Scientist: The target is a bacterial hydrogenase formation chaperone of the HypC/HybG/HupF family: MCLAVPCKVIEIEGRHALVEGAGHRRQVETLLLKNKDVRVGDYLLVHEELAITILPTDEALRILKMIESLSELPGVH

The starting binder is a nanobody, numbered sequentially rather than by an antibody scheme: QVQLQESGGGLVQPGGSLRLSCAASGSISDLLAIGWYRQAPGKQREQVATIYDNDVTKYADSVKGRFTISRDNAKNTVYLQMNSLKPEDTAVYYCNALQLLGGYQVSHSWGQGTQVTVSS

Computed backbone of the complex, before any changes:
Amino acid sequence: MCLAVPCKVIEIEGRHALVEGAGHRRQVETLLLKNKDVRVGDYLLVHEELAITILPTDEALRILKMIESLSELPGVH
Amino acid sequence: QVQLQESGGGLVQPGGSLRLSCAASGSISDLLAIGWYRQAPGKQREQVATIYDNDVTKYADSVKGRFTISRDNAKNTVYLQMNSLKPEDTAVYYCNALQLLGGYQVSHSWGQGTQVTVSS
């Protein structure tokens, strides 16, 4: 069981998007988002190399802030 | 989580056909994708065919035009129709489901596999 994470769309290329998450850029498949209006700057919920859904920006940022806070807890290594 | 049971494997001559079934049971909500992977001895497991919850399909290049994935939602079952079978299609075929769980958690579920053997 893994968390899907928000990633920001940098570029859109056919059935793929270049996204940025945790300071790294990678390609993800957008097959689940066919017929959706994905745009540069959107946040996508991503698992492995698959984009699952488009997240509202405020929700994406809230999730990212929560993930960042967990990595800062004492004893987390 | 969803539970998956494959069936329909067997021994078939080159050029023959088989239809695999994957019955889904248990916690079947929020299935994002369900499909078929295969693994031949000494090789890595590879994606064969996937159907997404928006009915988009994805096929490995090696099976395009010969294999067809389909879904019967009333039976919670996914099928792989395999036509024009070749010896290189010989493998254990696994059903796989990608499921969205609460709180943005995702999980893969695997069946136990069904053997397909294509031999003269």
């Amino acid at each position: 069981m893994c968390l899907a994470v928000p990633c920001k769309v940098i570029e859109i290329e056919g059935r793929h998007a270049l996204v940025e998450g945790a300071g790294h850029r990678r390609q993800v498949e957008t097959l689940l988002l066919k017929n959706k209006d994905v745009r540069v700057g959107d946040y996508l919920l991503v698992h492995e190399e698959l984009a699952i859904t488009i997240l509202p920006t405020d929700e994406a940022l809230r999730i990212l802030k929560m993930i960042e806070s967990l990595s800062e807890l004492p004893g987390v290594h | 989580q969803v539970q998956l049971q494959e069936s329909g494997g067997g021994l078939v001559q080159p050029g023959g056909s088989l239809r695999l079934s994957c019955a889904a049971s248990g916690s079947i909500s929020d299935l994002l994708a369900i499909g078929w992977y295969r693994q031949a001895p000494g090789k890595q497991r590879e994606q064969v065919a996937t159907i997404y919850d928006n009915d988009v399909t994805k096929y490995a290049d090696s099976v395009k035009g010969r294999f067809t994935i389909s879904r019967d939602n009333a039976k919670n079952t996914v099928y792989l129709q395999m036509n024009s079978l070749k010896p290189e299609d010989t493998a254990v075929y696994y059903c796989n489901a990608l499921q969205l769980l609460g709180g943005y958690q995702v999980s893969h579920s695997w069946g136990q596999g069904t053997q397909v053997t294509v031999s003269s």

Where do they meet?

Colleague: Every structure and binding outcome here is computed rather than measured. The site is largely hydrophobic. The binder's CDR2 covers target L31, L32 and L50, while CDR1 touches target I52. CDR3 forms backbone hydrogen bonds with target C2 and A4, rests against target H47, and reaches a helix at target I63.

Scientist: Binder K58 forms a salt bridge with target E29 and touches target L31. Binder V106 pairs with the backbone of target C2 and lies against target H47. Does K58H/V106E send predicted binding up, down, or leave it flat?

Colleague: Down, and the mutant has no reliable docked structure. A charge at 106 may disturb the backbone pairing, but I can't separate that from the change at 58.

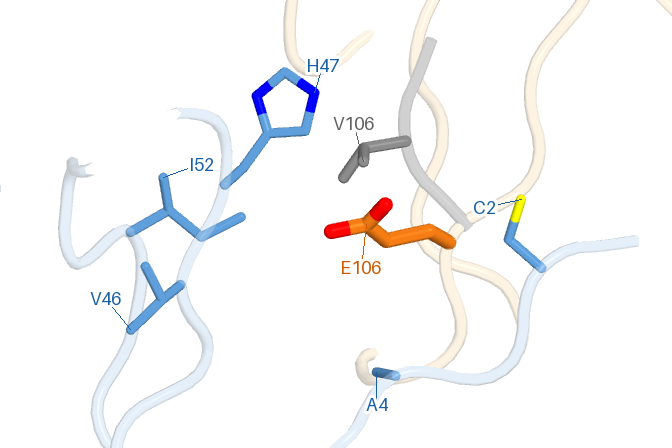
Binder V106E near target C2, A4 and H47, with the old side chain gray, the new one orange and target residues blue. Throughout, dashed lines are the polar contacts of just the one model drawn; the discussion ignores those that don't recur across predictions.

Scientist: In CDR3, G103 grazes target L3. Binder Y104 touches target L45 and I63, and hydrogen-bonds to target E59 and the A4 backbone. How does G103S/Y104F look?

Colleague: Promising: predicted binding improves, making this the incumbent, our best so far. Binder S103 only brushes target L45. F104 keeps the backbone bond and target I63, trading L45 and E59 for target L3, M66 and I67. Binder V106 also settles against target C2. Losing the hydroxyl plausibly lets the ring sit among the helix's nonpolar side chains, though neither edit is tested alone.

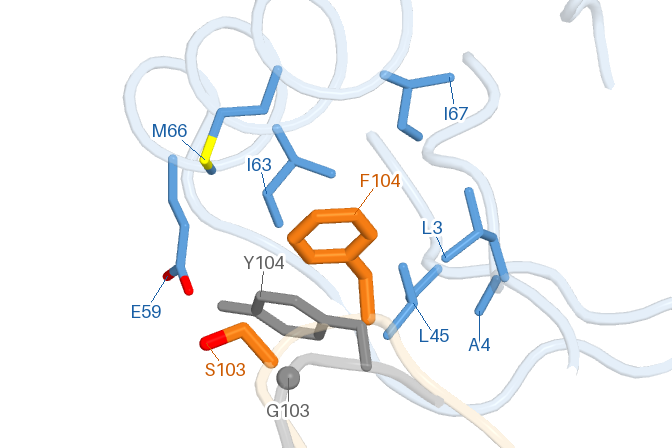
Binder G103S/Y104F among target L3, L45, E59, I63, M66 and I67.

Scientist: Binder L32 in CDR1 touches target I52, binder D53 in CDR2 grazes target L32, and binder V106 meets target C2 and H47. Does L32F/D53S/V106T make it stickier?

Colleague: No, far less sticky in the prediction, with no trustworthy placement. Extra bulk at 32 or polarity at 106 could be responsible, but there are no contacts to judge by.

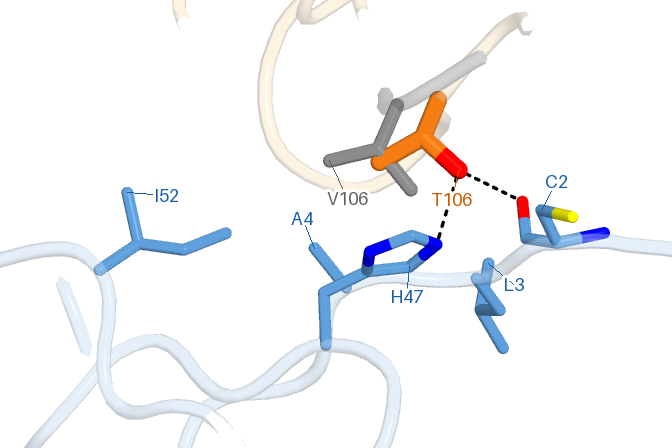
Binder V106T with target C2, L3, A4 and H47.

Scientist: Take binder D53 alone, with its faint contact to target L32. Up, down, or flat for D53Q?

Colleague: Up, as modelled, and it joins the incumbent. Q53 still only skims target L32, so contacts don't explain the gain. Removing a charge beside a hydrophobic patch may help.

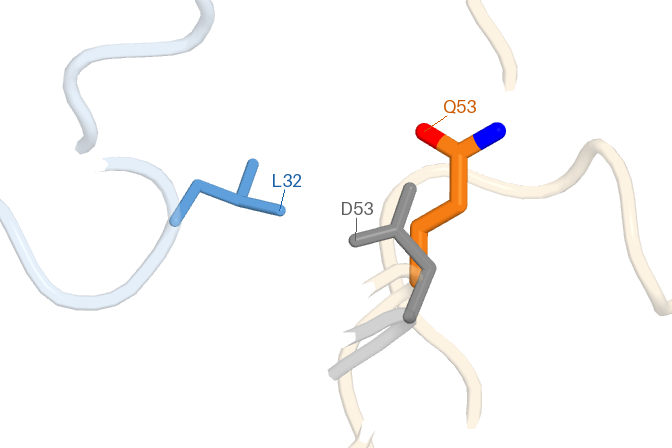
Binder D53Q beside target L32.

Scientist: D30 in CDR1 has no lasting target contact, and Q105 in CDR3 lies against target M1. How does D30G/Q105I look?

Colleague: Unremarkable, with predicted binding about unchanged, so neither is kept. G30 stays clear of the target, and I105 covers the same methionine, which apparently accepts either side chain.

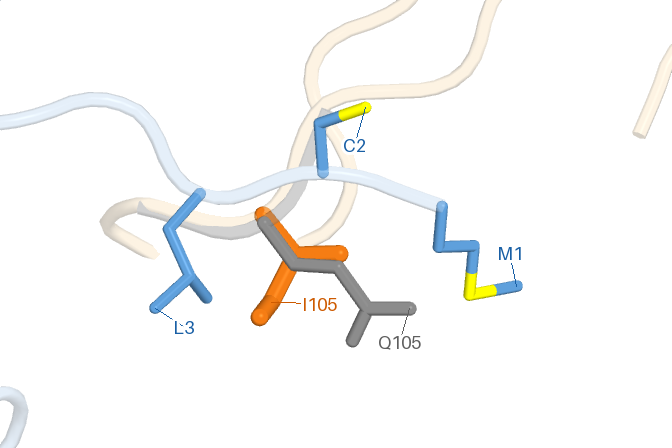
Binder Q105I with target M1, C2 and L3.

Scientist: Further along CDR3, S107 makes no consistent contact, while H108 hydrogen-bonds to target H47. Is S107Q/H108T stickier?

Colleague: No, it's predicted to be far less sticky, and the binder sits differently. Q107 has no regular partner, and T108 touches target L3 instead of bonding to H47. That bond may help orient the loop.

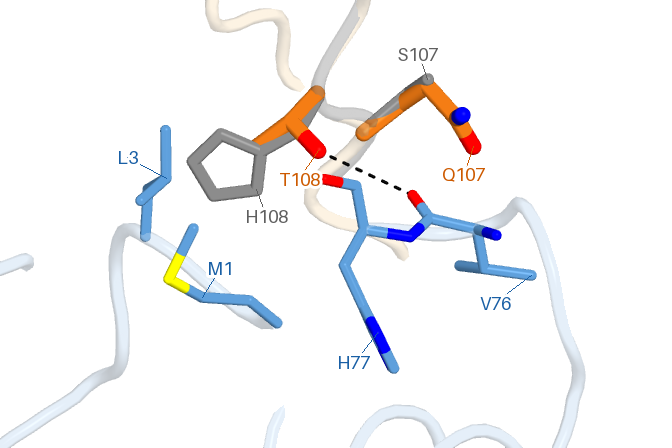
Binder S107Q/H108T near target M1, L3, V76 and H77, with the old binder laid onto the new pose.

Scientist: And S107Q by itself, at that noncontacting position: up, down, or flat?

Colleague: Flat in the prediction, so the incumbent stands. Q107 again finds no partner. This points to H108T as the likely cause of the pair's large loss.

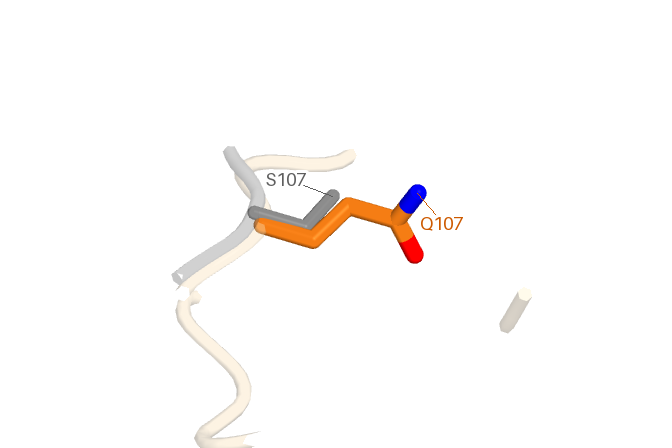
Binder S107Q, with no target residue close enough to draw.

Scientist: N54 in CDR2 hydrogen-bonds to the backbone of target L31 and L32, and nestles against the latter. How does N54F look?

Colleague: Poor; computed binding deteriorates. F54 only grazes target L32. Phenylalanine's side chain can't make those hydrogen bonds, which probably explains the loss. Even a leucine-rich loop has backbone groups that favor a polar partner.

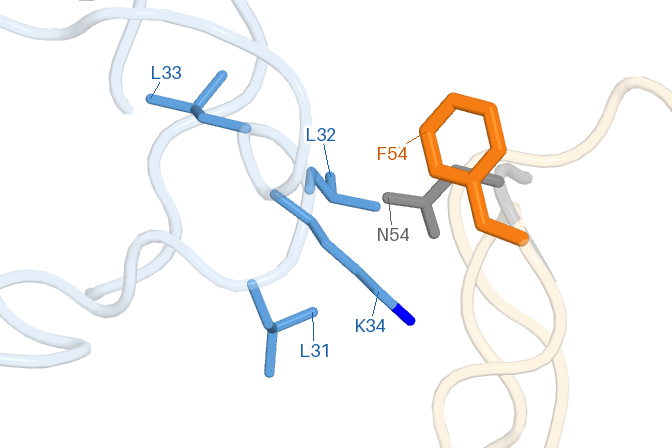
Binder N54F beside target L31, L32, L33 and K34.

Scientist: Binder Q105 touches target M1, and binder S107 is unengaged. Does combining Q105I/S107Q make it stickier?

Colleague: No, about equally sticky by prediction, and neither is adopted. I105 meets target M1 and Q107 stays free, so the pair seems to add nothing.

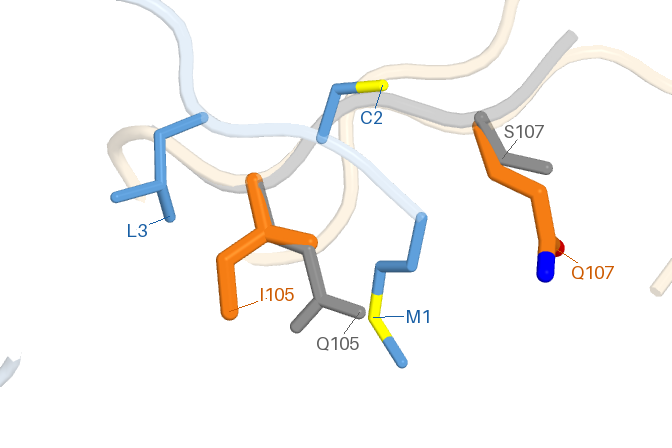
Binder Q105I/S107Q with target M1, C2 and L3.

Scientist: Binder L32 now touches target L32 and I52. Binder Q53 brushes target L32, and binder N54 holds that loop's backbone. Up, down, or flat for L32G/Q53N/N54Y?

Colleague: Sharply down, with no dependable binding arrangement predicted. Glycine removes a hydrophobic side chain, and tyrosine probably can't reproduce asparagine's bonds, echoing N54F. Each edit's share is unknown.

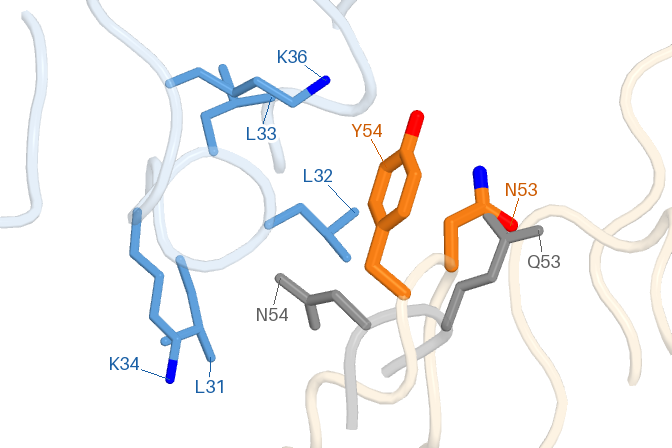
Binder Q53N/N54Y near target L31, L32, K34 and K36.

Scientist: In CDR3, L100 skims target I52. Binder F104 sits among target L3, I63, M66, I67 and L70, and binder V106 against target C2 and H47. How does L100F/F104I/V106A look?

Colleague: Very poor; predicted binding deteriorates greatly. Binder F100 reaches target L45 and binder L101 meets M1, but I104 loses target M66 and L70, and A106 stops packing against C2. Binder H108 switches its bond from target H47 to E48. Both backbone bonds survive, suggesting that pairing isn't enough without side chains that fill the space around it.

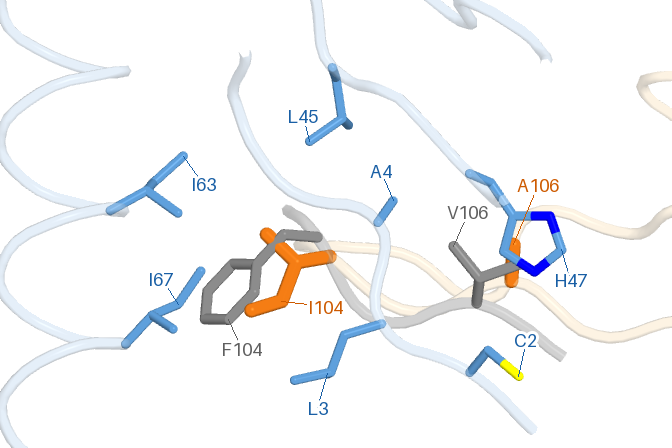
Binder F104I/V106A with target C2, L3, A4, H47, I63 and I67.

Scientist: Does Q105I alone, at the contact with target M1, make the binder stickier?

Colleague: No, expected stickiness is about equal, and the incumbent stays. I105 keeps that contact, as in both combinations. Perhaps the target's terminus is too exposed to reward extra hydrophobicity.

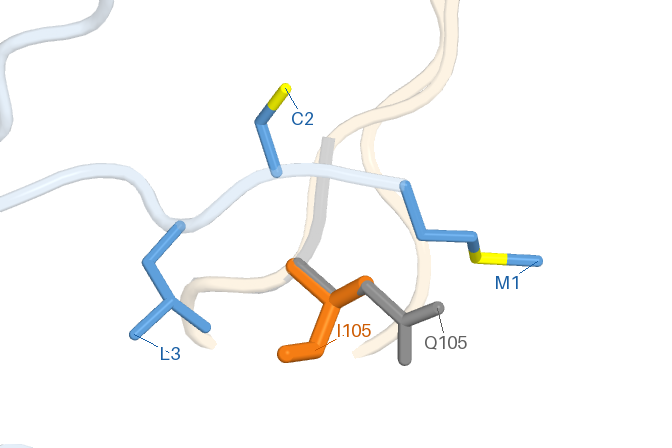
Binder Q105I beside target M1, C2 and L3.

Scientist: L98 in CDR3 leans on target H47, and binder F104 lies between target L3 and the helix, backbone-bonded to A4. Up, down, or flat for L98F/F104H?

Colleague: Far down, as computed. F98 adds target A4 and I52, and binder Q105 gains target L3. However, H104 retains only target M66, losing its backbone bond, and binder H108 releases target H47. Histidine is probably too polar for that patch, though the larger F98 could also displace the loop.

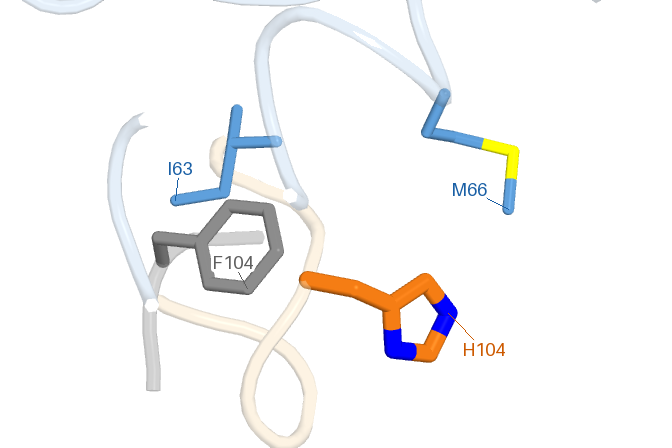
Binder F104H near target I63 and M66, with the old binder laid onto the new pose.

Scientist: Binder L32 rests on target L32 and I52, and binder V106 on target C2 and H47. How does L32D/V106L look?

Colleague: Very poor; modelled binding falls steeply. D32 loses contact, while L106 keeps its backbone bond but shifts its packing to target A4. Binder Y37 and Q47 pick up target E48, and binder Y52 bonds to target H47 while leaving L31. Binder N54 loses its bonds to the target backbone. A charge facing hydrophobic residues, a longer side chain at 106, or both may pull the interface out of alignment.

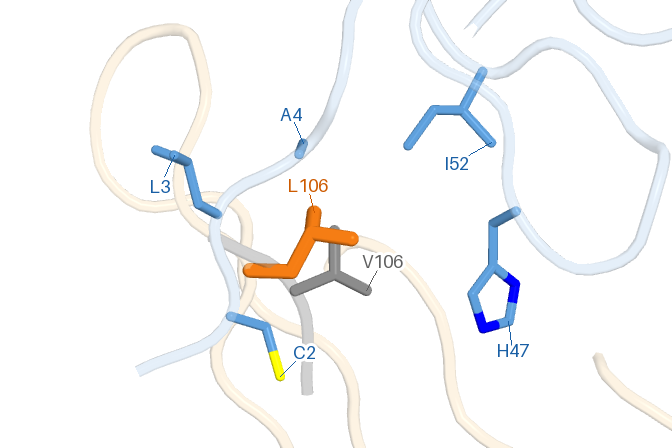
Binder V106L with target C2, A4, H47 and I52.

Scientist: Besides binder L32 on that hydrophobic pair, binder Q53 and S103 lightly touch target L32 and L45, respectively. Is L32P/Q53Y/S103M stickier?

Colleague: No, far less sticky by prediction, and no convincing complex emerges. Proline might distort CDR1, or the larger side chains might crowd the site, but the cause is unresolved.

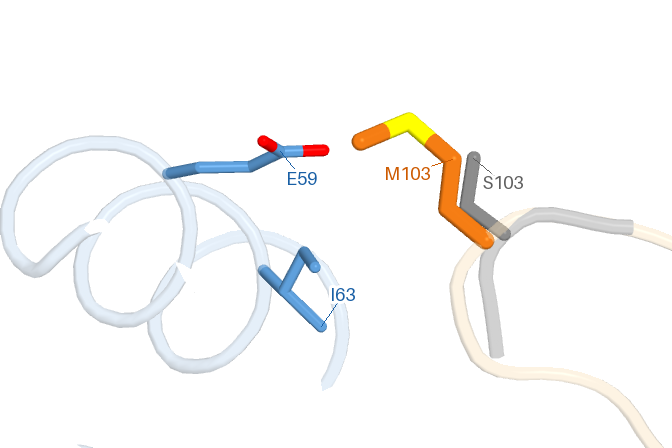
Binder S103M near target E59 and I63.

Scientist: A33 and I34 in CDR1 have no persistent contacts. K58 in CDR2 has its salt bridge to target E29 and touches target L31. Up, down, or flat for A33Y/I34V/K58T?

Colleague: Up in the prediction, and this becomes the incumbent. Y33 reaches target L50, V34 stays out of contact, and T58 just brushes target L31. The new aromatic packing plausibly helps, although no edit is isolated. The salt bridge appears dispensable in this combination.

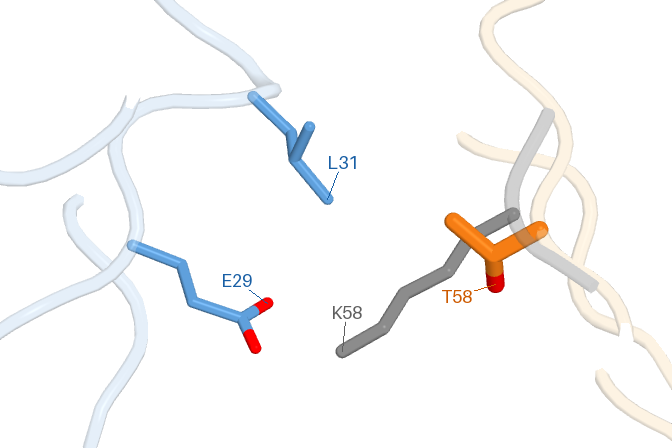
Binder K58T beside target E29 and L31.

Scientist: Binder Y33 now touches target L50, and Y52 in CDR2 spans target L31, L32 and L50. How does Y33S/Y52W look?

Colleague: Poor; predicted binding weakens. W52 keeps those leucines, but S33 loses target L50. Binder L100 gains target L45, binder V106 trades packing on C2 for A4, and binder V56 and L98 leave target L31 and H47, respectively. Losing the ring at 33 may hurt, as may accommodating a larger one at 52.

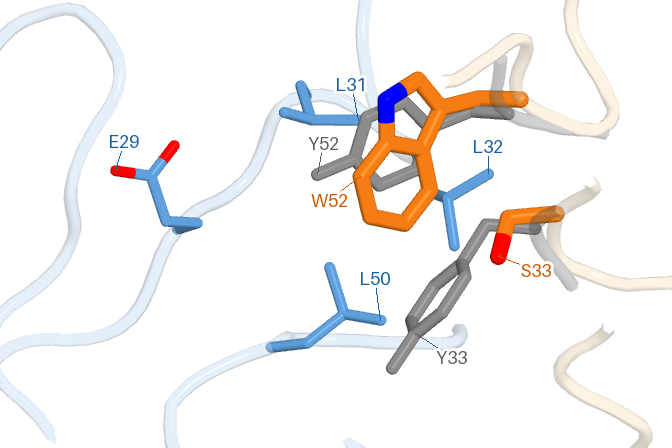
Binder Y33S/Y52W with target E29, L31, L32 and L50.

Scientist: With binder Y52 lying across those same leucines, does Y52D make it stickier?

Colleague: No, it's computed to be far less sticky. D52 retains only target L32. Binder L32 and N54 stop packing against that leucine, and N54 loses its bond to target L31, although binder V56 and L100 gain target K34 and L45. A short, charged side chain probably can't replace a ring over this nonpolar surface.

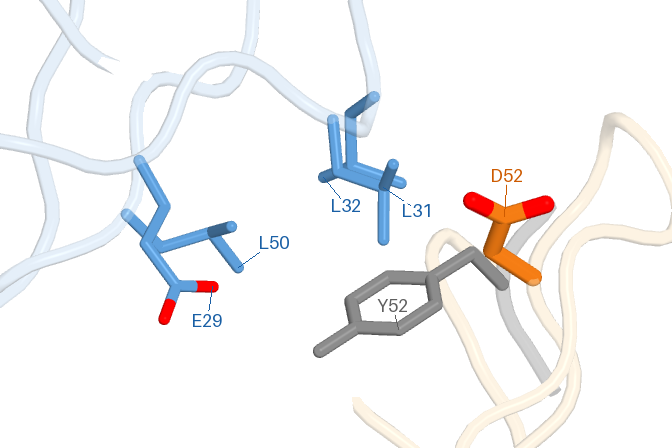
Binder Y52D with target E29, L31, L32 and L50.

Scientist: Which design comes out best overall?

Colleague: The one carrying A33Y/I34V/D53Q/K58T/G103S/Y104F. Its predicted binding is far better than the start's, and its interface is modelled with confidence: QVQLQESGGGLVQPGGSLRLSCAASGSISDLLYVGWYRQAPGKQREQVATIYQNDVTTYADSVKGRFTISRDNAKNTVYLQMNSLKPEDTAVYYCNALQLLGSFQVSHSWGQGTQVTVSS

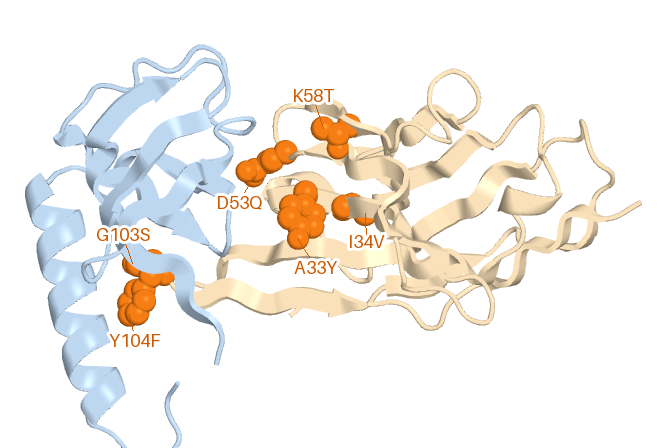
The final complex, with the target pale blue, the binder pale orange and side chains that differ from the start as orange spheres.

Scientist: So what does this target want from a binder?

Colleague: The predictions favor hydrophobic packing around well-placed hydrogen bonds. In CDR3, that means backbone pairing with target C2 and A4, a nonpolar ring at 104 against the helix, and compact valine at 106. Binder L98 and H108 meet target H47, through packing and a hydrogen bond respectively.

Across target L31, L32, L50 and I52, they favor leucine at binder 32, tyrosines at 33 and 52, neutral glutamine at 53, and asparagine at 54 to bond with the backbone. Binder 30, 105 and 107 tolerate the edits tried without benefit.

They argue against aspartate at 52, an aromatic at 54 and threonine at 108. Mutants with charge at 32 or 106, or a smaller or more polar residue at 104, also fare badly, though that evidence comes from combined edits.